The target was a DUF4262 domain-containing protein from Acidimicrobiales.

Target sequence: MVDDDVFPDRSMELRDKFAWMIETNGWLLEPVPARTDIDPPIPGYSYTIGFEQTFGFPEVLIVGLKPVHARGLAGLLADMLRGGTQIPVGELFRGLYDGEQRAALLPVEVEPMLDMFTSATAWYRDEPFRVVQLAWPDRVGWLPWESGFDPALAAVQLVLGDPPA

Starting minibinder sequence: MTPDELLEQWLAEQAEMERELQRYDDEGNDEDEYKLYFDFQFPGWRIKMLYLYVQEQRRKRGEPN

Predicted structure:
Amino acid sequence: MVDDDVFPDRSMELRDKFAWMIETNGWLLEPVPARTDIDPPIPGYSYTIGFEQTFGFPEVLIVGLKPVHARGLAGLLADMLRGGTQIPVGELFRGLYDGEQRAALLPVEVEPMLDMFTSATAWYRDEPFRVVQLAWPDRVGWLPWESGFDPALAAVQLVLGDPPA
Amino acid sequence: MTPDELLEQWLAEQAEMERELQRYDDEGNDEDEYKLYFDFQFPGWRIKMLYLYVQEQRRKRGEPN
């Protein structure tokens, strides 16, 4: 009974939930459902809040995956960062997934897209934050900007960041 | 309520949230799935479960407090 008072609950104010999650885990995932009421529509996406303050690393945007899968990928990145691994931005890299699958973190111009990151804006207030998009491969291993990428996934994984040259 | 009963209650609550997430996914109801997922990741549930597991392990080993 007395110990129940040390556990946070779902009725906490949102800013207190954010503070609690970032203090105890270093980051949280903000899931955002698809916006089909705009043209062009935006598929569902998730982004991290806390990577800037915890790791000194941009927040990670993941487009087109369900939140449970996006959280798994963000967690792998967080584990690498916590372990001191340097993760390139703007370059292809391996080692995030099992096997030889490639990934990339694409720089995102945040200012024109601030309305996509309203929870991060509310959390950081006057402090700027950076965003990178984690590009995930199709079943064959192609990334979204590559000519072999599965066309069924093209509308699902919109490329909002700058792909490598 | 005993610690075992509380743990059972919290595990049942989490299992229900998992079933709801699966139901929303099966229905294509992204809005409700995404809203529920935010609460599902909220660390309070995970910490409560971990706290109870730690207390249970201490009790099984006969450790004080």

All structures were modeled, and the effects on binding are computed estimates that have not been tested by experiment.

The first step assessed Y37M/R46W, whose predicted binding was weaker than that of the starting design. That design therefore remained the reference, the best design so far and the basis for further substitutions. In the binder's second helix, Tyr37 had packed against target Pro67, Val68 and Arg71, while Arg46 had no steady partner. The variant could not be placed reliably on the target. A flexible methionine may have covered this patch less well than a flat ring, although the bulky Trp46 could also have been responsible.

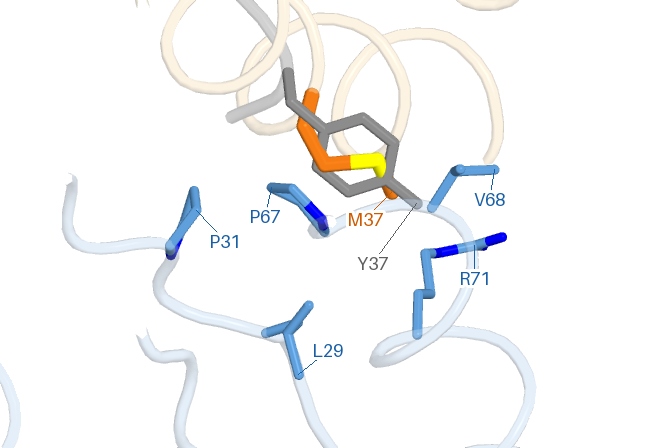
Y37M beside target Leu29, Pro31, Pro67, Val68 and Arg71, with the old side chain in gray, the new one in orange and target residues in blue. Throughout, dashed lines are the polar contacts of just the one model drawn; the discussion ignores those that don't recur across predictions.

The D39A/Q41E form was predicted to grip the target less tightly and was discarded. Binder Asp39 had formed salt bridges with target Arg10 and Lys17, and binder Gln41 had hydrogen-bonded to target Arg71 and the Leu29 backbone. No dependable model of the new complex emerged. Alanine cannot form a salt bridge, and glutamate lacks the amide group that lets glutamine donate a hydrogen bond, so either loss could have mattered.

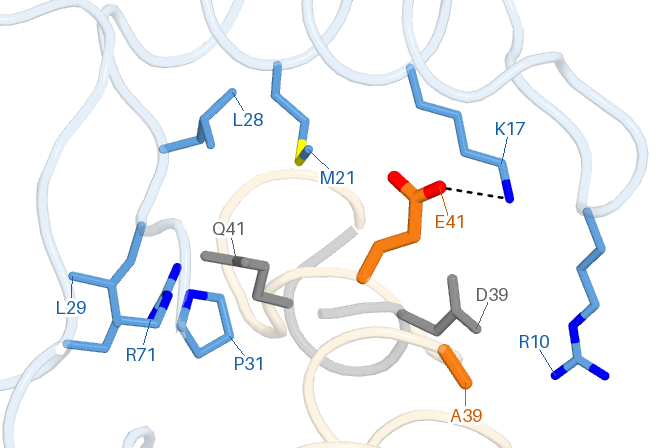
Q41E and D39A with target Arg10, Lys17, Met21, Leu29 and Arg71.

When M17E/F38V was introduced, the computed verdict was impairment, and the reference stood. Met17, in the binder's first helix, had rested on target Arg10. Binder Phe38 had occupied a hydrophobic patch formed by target Leu14, Phe18, Met21 and Pro31. The variant's position was uncertain, but valine would probably underfill that patch, and its branching near the backbone is poorly suited to a helix.

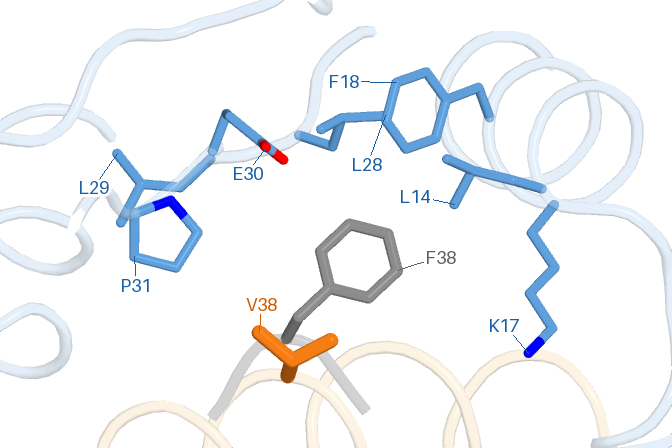
F38V with target Leu14, Lys17, Phe18 and Pro31.

For the D25N/D39E variant, predicted binding was on par with that of the reference, which was retained. Binder Asn25 replaced a salt bridge to target Lys66 with a hydrogen bond. The longer Glu39 still paired with target Lys17 but no longer with Arg10. Elsewhere, binder Trp45 met target Asn25, and binder Arg46 came near the like-charged target Arg10. These polar contacts apparently allowed some rearrangement.

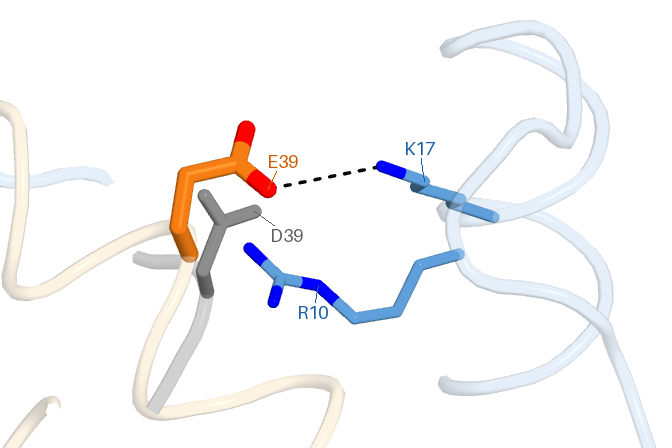
D39E with target Arg10 and Lys17.

The Y34F/M49E form was expected to hold the target more tightly and became the reference. Binder Tyr34 had lain against target Pro31, Val32, Pro33, Gly44 and Pro67. Phe34 kept these contacts and added target Tyr45 and Lys66, suggesting that the ring settled well into this largely nonpolar site without its hydroxyl. Binder Met49 had lacked a steady contact, and Glu49 only grazed target Phe7. The contacts pointed toward position 34, but the two effects were not separated.

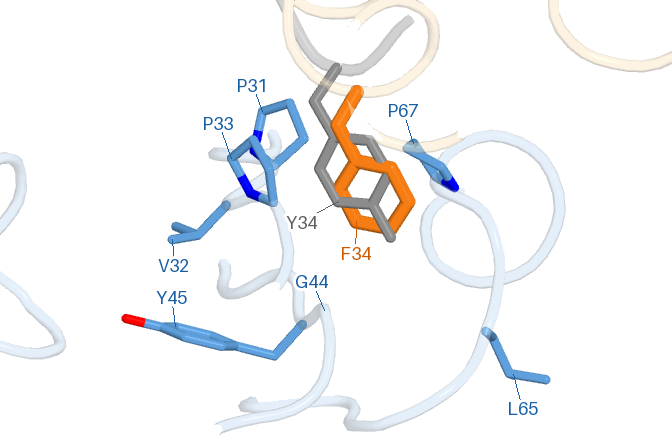
Y34F with target Pro31, Val32, Pro33, Gly44, Tyr45 and Pro67.

Introducing L50M/Y53R brought a large predicted impairment, and the pair was rejected. Binder Leu50 and Tyr53, about one helical turn apart, had both packed on target Phe7. The variant had no convincing bound arrangement. Exchanging a leucine and an aromatic ring for two flexible side chains, one of them charged, plausibly removed a good nonpolar cover for that phenylalanine.

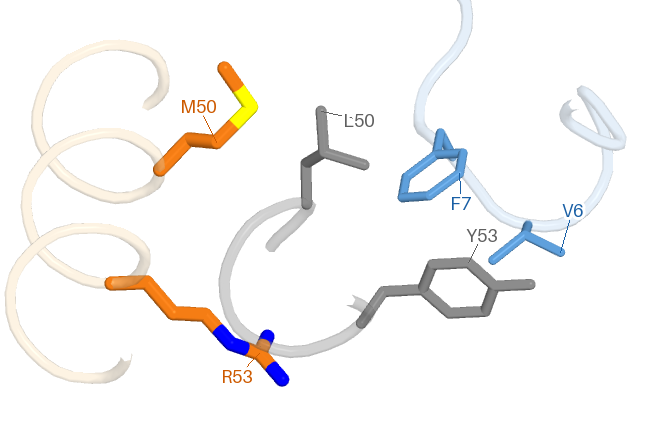
L50M and Y53R with target Val6 and Phe7, the variant laid onto the earlier design's pose.

The next step assessed W45Q/R46Q, and its modeled binding was stronger than that of the reference, which it replaced. Binder Trp45 had packed on target Trp20 and Met21. Gln45 preserved that packing, reached target Asn25 and hydrogen-bonded to target Thr24. Binder Arg46 had lain against target Pro8 and Arg10, placing positive charges together. Neutral Gln46 instead hydrogen-bonded to Arg10 and the Pro8 backbone, and touched Trp20. Binder Glu13 also gained a salt bridge with target Arg10, and Glu49 settled on target Phe7, although Phe34 lost target Tyr45 and Phe38 lost target Met21. Added hydrogen bonds and relief of charge repulsion were both plausible causes of the gain.

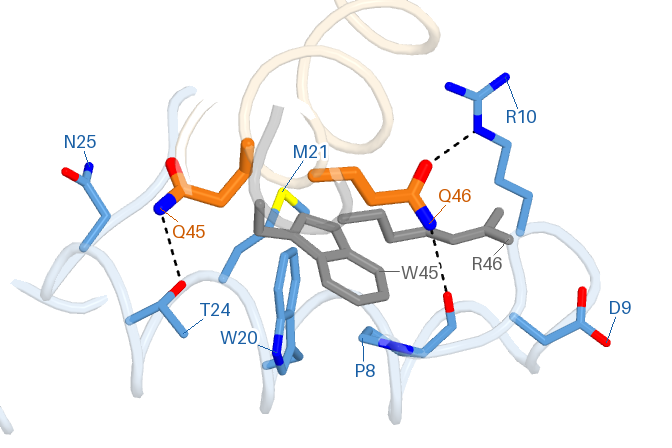
W45Q and R46Q with target Pro8, Arg10, Trp20, Met21, Thr24 and Asn25.

The E13M/D30N form was predicted to grip far less tightly and was set aside. Binder Glu13 had paired with target Arg10, and binder Asp30 with target Lys66. Both substitutions removed a negative charge, and the complex could no longer be modeled with confidence. Charge pairing probably mattered at one or both sites.

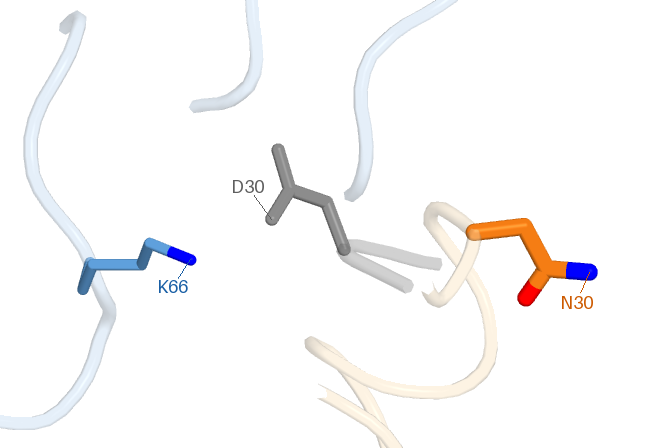
D30N with target Lys66, the variant laid onto the earlier design's pose.

With F34W/P43L, the computed verdict was a large improvement, and this variant became the reference. The broader ring of binder Trp34 retained the phenylalanine's contacts and extended to target Leu65 and Lys66. Binder Pro43 had packed on target Arg10, which Leu43 only brushed. Leucine suits a helix better than proline, however, so it may have helped through the binder's own structure. Nearby, binder Tyr37 gained target Pro31, Phe38 regained Met21, and Gln41 packed on Arg71, while binder Trp10 and Gln46 stopped packing on target Arg10 and Phe42 left target Met12. This step alone could not apportion the benefit.

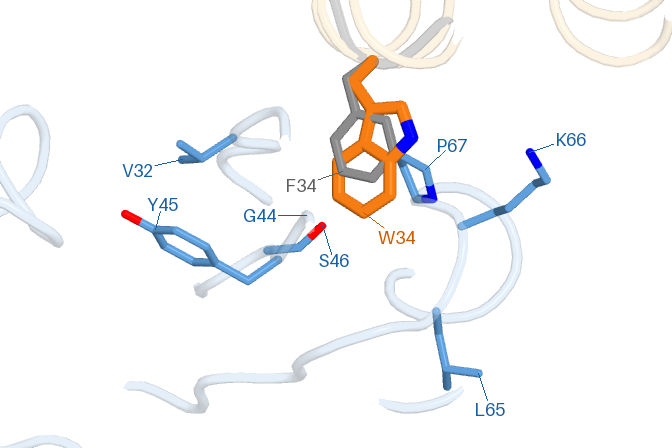
F34W with target Val32, Gly44, Leu65, Lys66 and Pro67.

The P3N/F42N variant had weaker predicted binding than the reference and was not kept. Pro3, early in the binder's first helix, had touched target Val2, whereas Asn3 found no steady partner. Binder Phe42 had spanned target Asp9, Arg10, Lys17, Trp20 and Met21, but Asn42 reached only Met21. A small amide probably could not replace a ring lying across aromatic and long aliphatic side chains, even though binder Leu43 and Gln46 now packed on target Arg10.

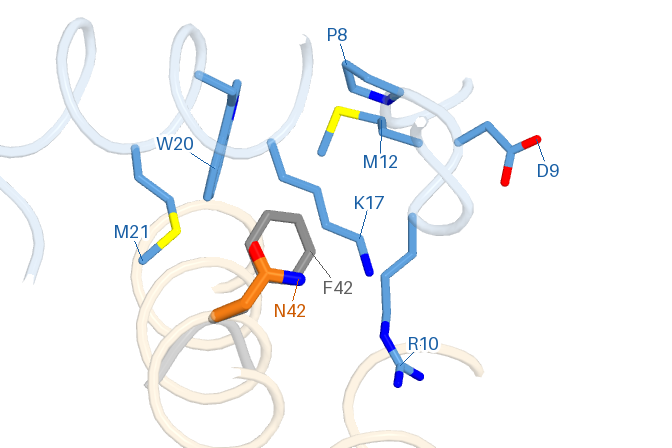
F42N with target Asp9, Arg10, Lys17, Trp20 and Met21.

The E31K/W34F form was expected to grip about as tightly as the reference, which stayed in place. Binder Lys31 packed on target Pro33 as Glu31 had, suggesting that this contact depended little on charge. Phe34 gave up target Leu65 and Lys66 but picked up Tyr45, and binder Pro3 met target Met1. Unless Lys31 masked a loss, tryptophan held little advantage over phenylalanine here, which hinted that P43L had contributed to the earlier large gain.

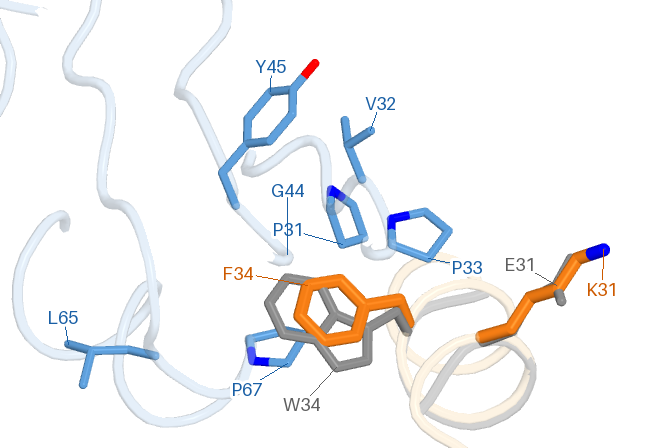
W34F and E31K with target Pro31, Val32, Pro33, Gly44, Tyr45, Leu65 and Pro67.

When W34Q/F42V was introduced, binding was predicted to suffer, so the reference was unchanged. Binder Gln34 hydrogen-bonded to the backbone of target Val32 but lost the tryptophan's contacts with Gly44, Leu65 and Lys66. Val42 retained only target Lys17 and Met21. Binder Tyr37 and Phe38 also lost some packing. Gains elsewhere, including a salt bridge from binder Asp39 to target Lys17, apparently did not make up for the removal of both rings.

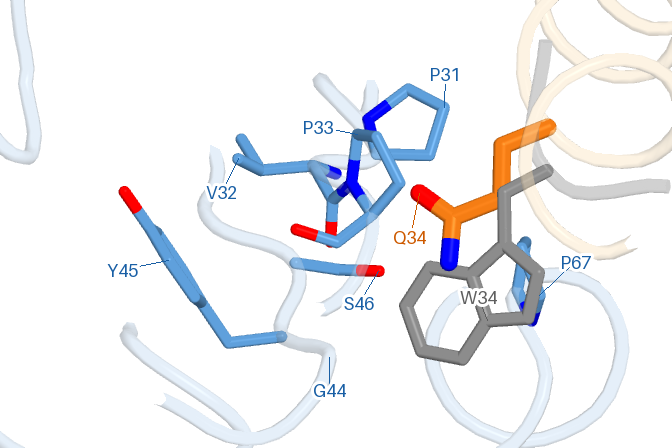
W34Q with target Pro31, Val32, Pro33, Gly44 and Pro67.

For D30S/F42N, modeled binding was far weaker than that of the reference, and the variant was dropped. Binder Ser30 made no steady contact where Asp30 had paired with target Lys66. Asn42 kept only target Lys17 from the phenylalanine's broad footprint, and binder Gln46 lost its hydrogen bond to the target Pro8 backbone. F42N had fared less badly alongside P3N, and both variants lacking Asp30 showed large losses. Together these results implicated the Asp30 salt bridge, although it was never removed on its own.

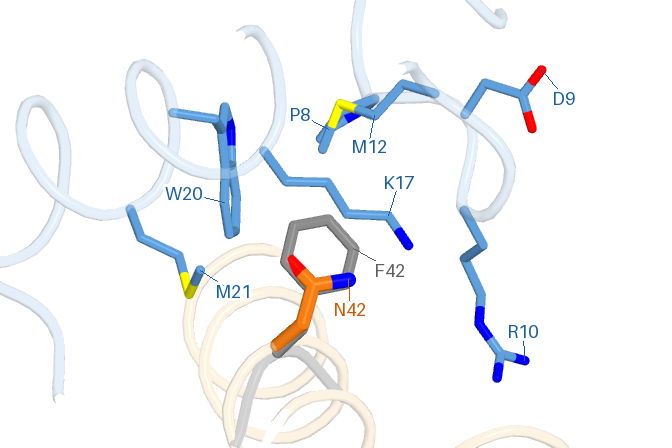
F42N with target Asp9, Arg10, Lys17, Trp20 and Met21.

The Q41Y/Q45E form was predicted to hold the target less tightly and was not carried forward. Binder Tyr41 kept a hydrogen bond to the target Leu29 backbone and added packing on Leu28, but lost the glutamine's hydrogen bond to Arg71, which binder Tyr37 now made instead. Binder Gln45 had hydrogen-bonded to target Thr24 and the Met21 backbone. Glu45 lost both bonds and its packing on Met21, and bonded to target Asn25. Because a carboxylate cannot donate to a backbone carbonyl, the original amide may have fitted better, though the contribution of Tyr41 remained unresolved.

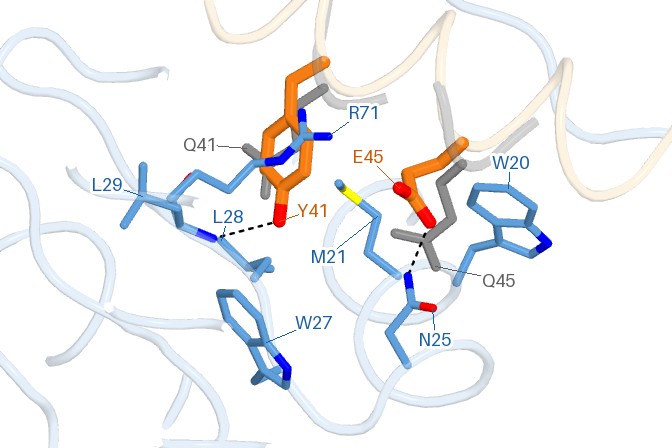
Q41Y and Q45E with target Trp20, Met21, Asn25, Leu28, Leu29 and Arg71.

Introducing M1H/Y37P gave a computed verdict of severe impairment, leaving the reference in place. The binder's terminal Met1 had made only glancing contact with target Met1 and Val2, whereas Tyr37 had packed on target Pro31, Pro67, Val68 and Arg71. The variant could not be positioned reliably. Proline was the likelier cause, since it both removed the ring and deprived the main binding helix of a backbone hydrogen bond.

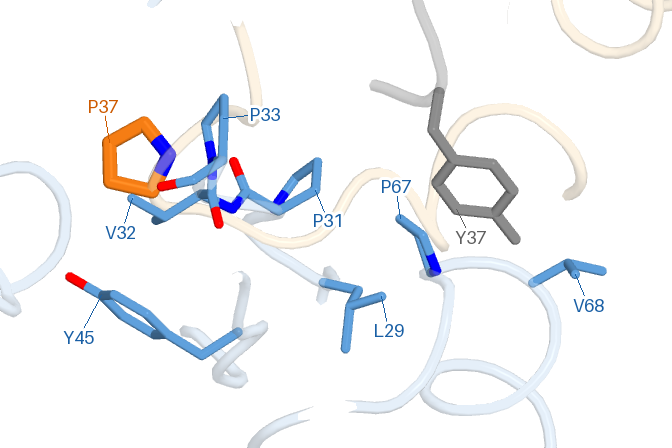
Y37P with target Pro31, Pro67 and Val68, the variant laid onto the earlier design's pose.

The F38Y/L50I variant had weaker predicted binding than the reference and was rejected. Binder Tyr38 still contacted target Leu14, Phe18, Met21 and Pro31, and Ile50, like Leu50, packed on target Phe7. These unchanged contacts did not explain the decline. A hydroxyl in a hydrophobic patch, or isoleucine's different shape, may have shifted the helix, since binder Tyr37 lost target Pro31, and binder Gln41 and Gln45 each lost an interaction with target Met21.

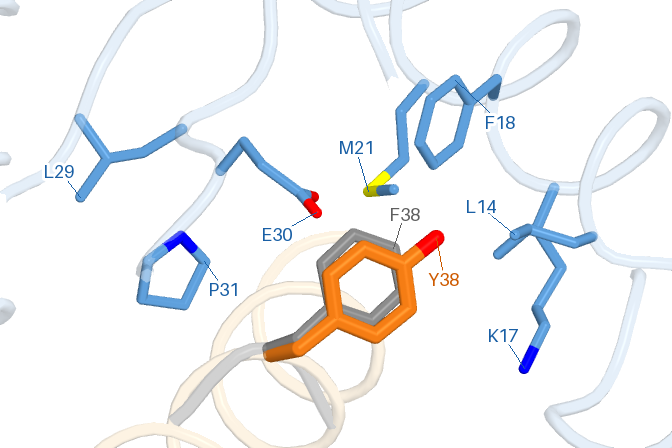
F38Y with target Leu14, Phe18, Met21 and Pro31.

The best design overall was the reference established by F34W/P43L. Relative to the start it carried Y34W/P43L/W45Q/R46Q/M49E, had a confidently modeled interface and was predicted to bind far better.

Final sequence: MTPDELLEQWLAEQAEMERELQRYDDEGNDEDEWKLYFDFQFLGQQIKELYLYVQEQRRKRGEPN

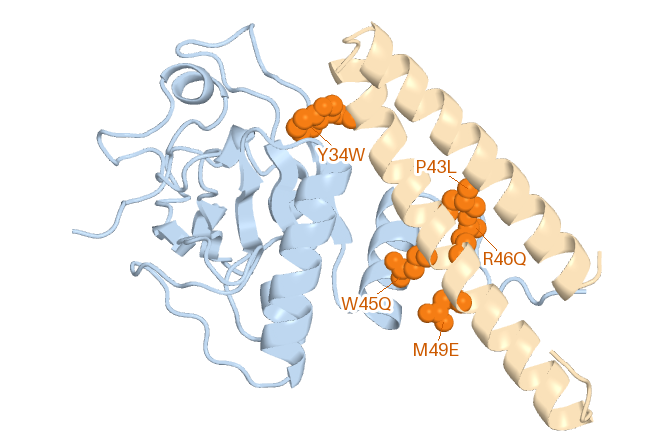
The final complex, with the target in pale blue, the binder in pale orange and the side chains that differ from the start as orange spheres.

The predictions favored a binder whose second helix presented a row of aromatic side chains. These were tryptophan or phenylalanine at 34 between the target loops bearing Pro33 and Pro67, Tyr37 against target Pro67, Val68 and Arg71, Phe38 in the hydrophobic patch around target Leu14 and Phe18, and Phe42 across target Arg10, Lys17, Trp20 and Met21. Farther along, binder Leu50 and Tyr53 covered target Phe7. Glutamines at 41, 45 and 46 supplied hydrogen bonds to the target backbone and nearby polar groups. Acidic binder residues were favored opposite target Lys66 and Arg10, especially Asp30 and possibly Glu13, while binder positions 25 and 31 appeared more tolerant.

Because substitutions came in pairs, these individual preferences remained inferences. The predictions argued against replacing the rings with small or flexible side chains, adding a hydroxyl at 38, neutralizing Asp30, converting the interface glutamines to glutamate, placing a positive charge beside target Arg10, and putting proline within the binding helix.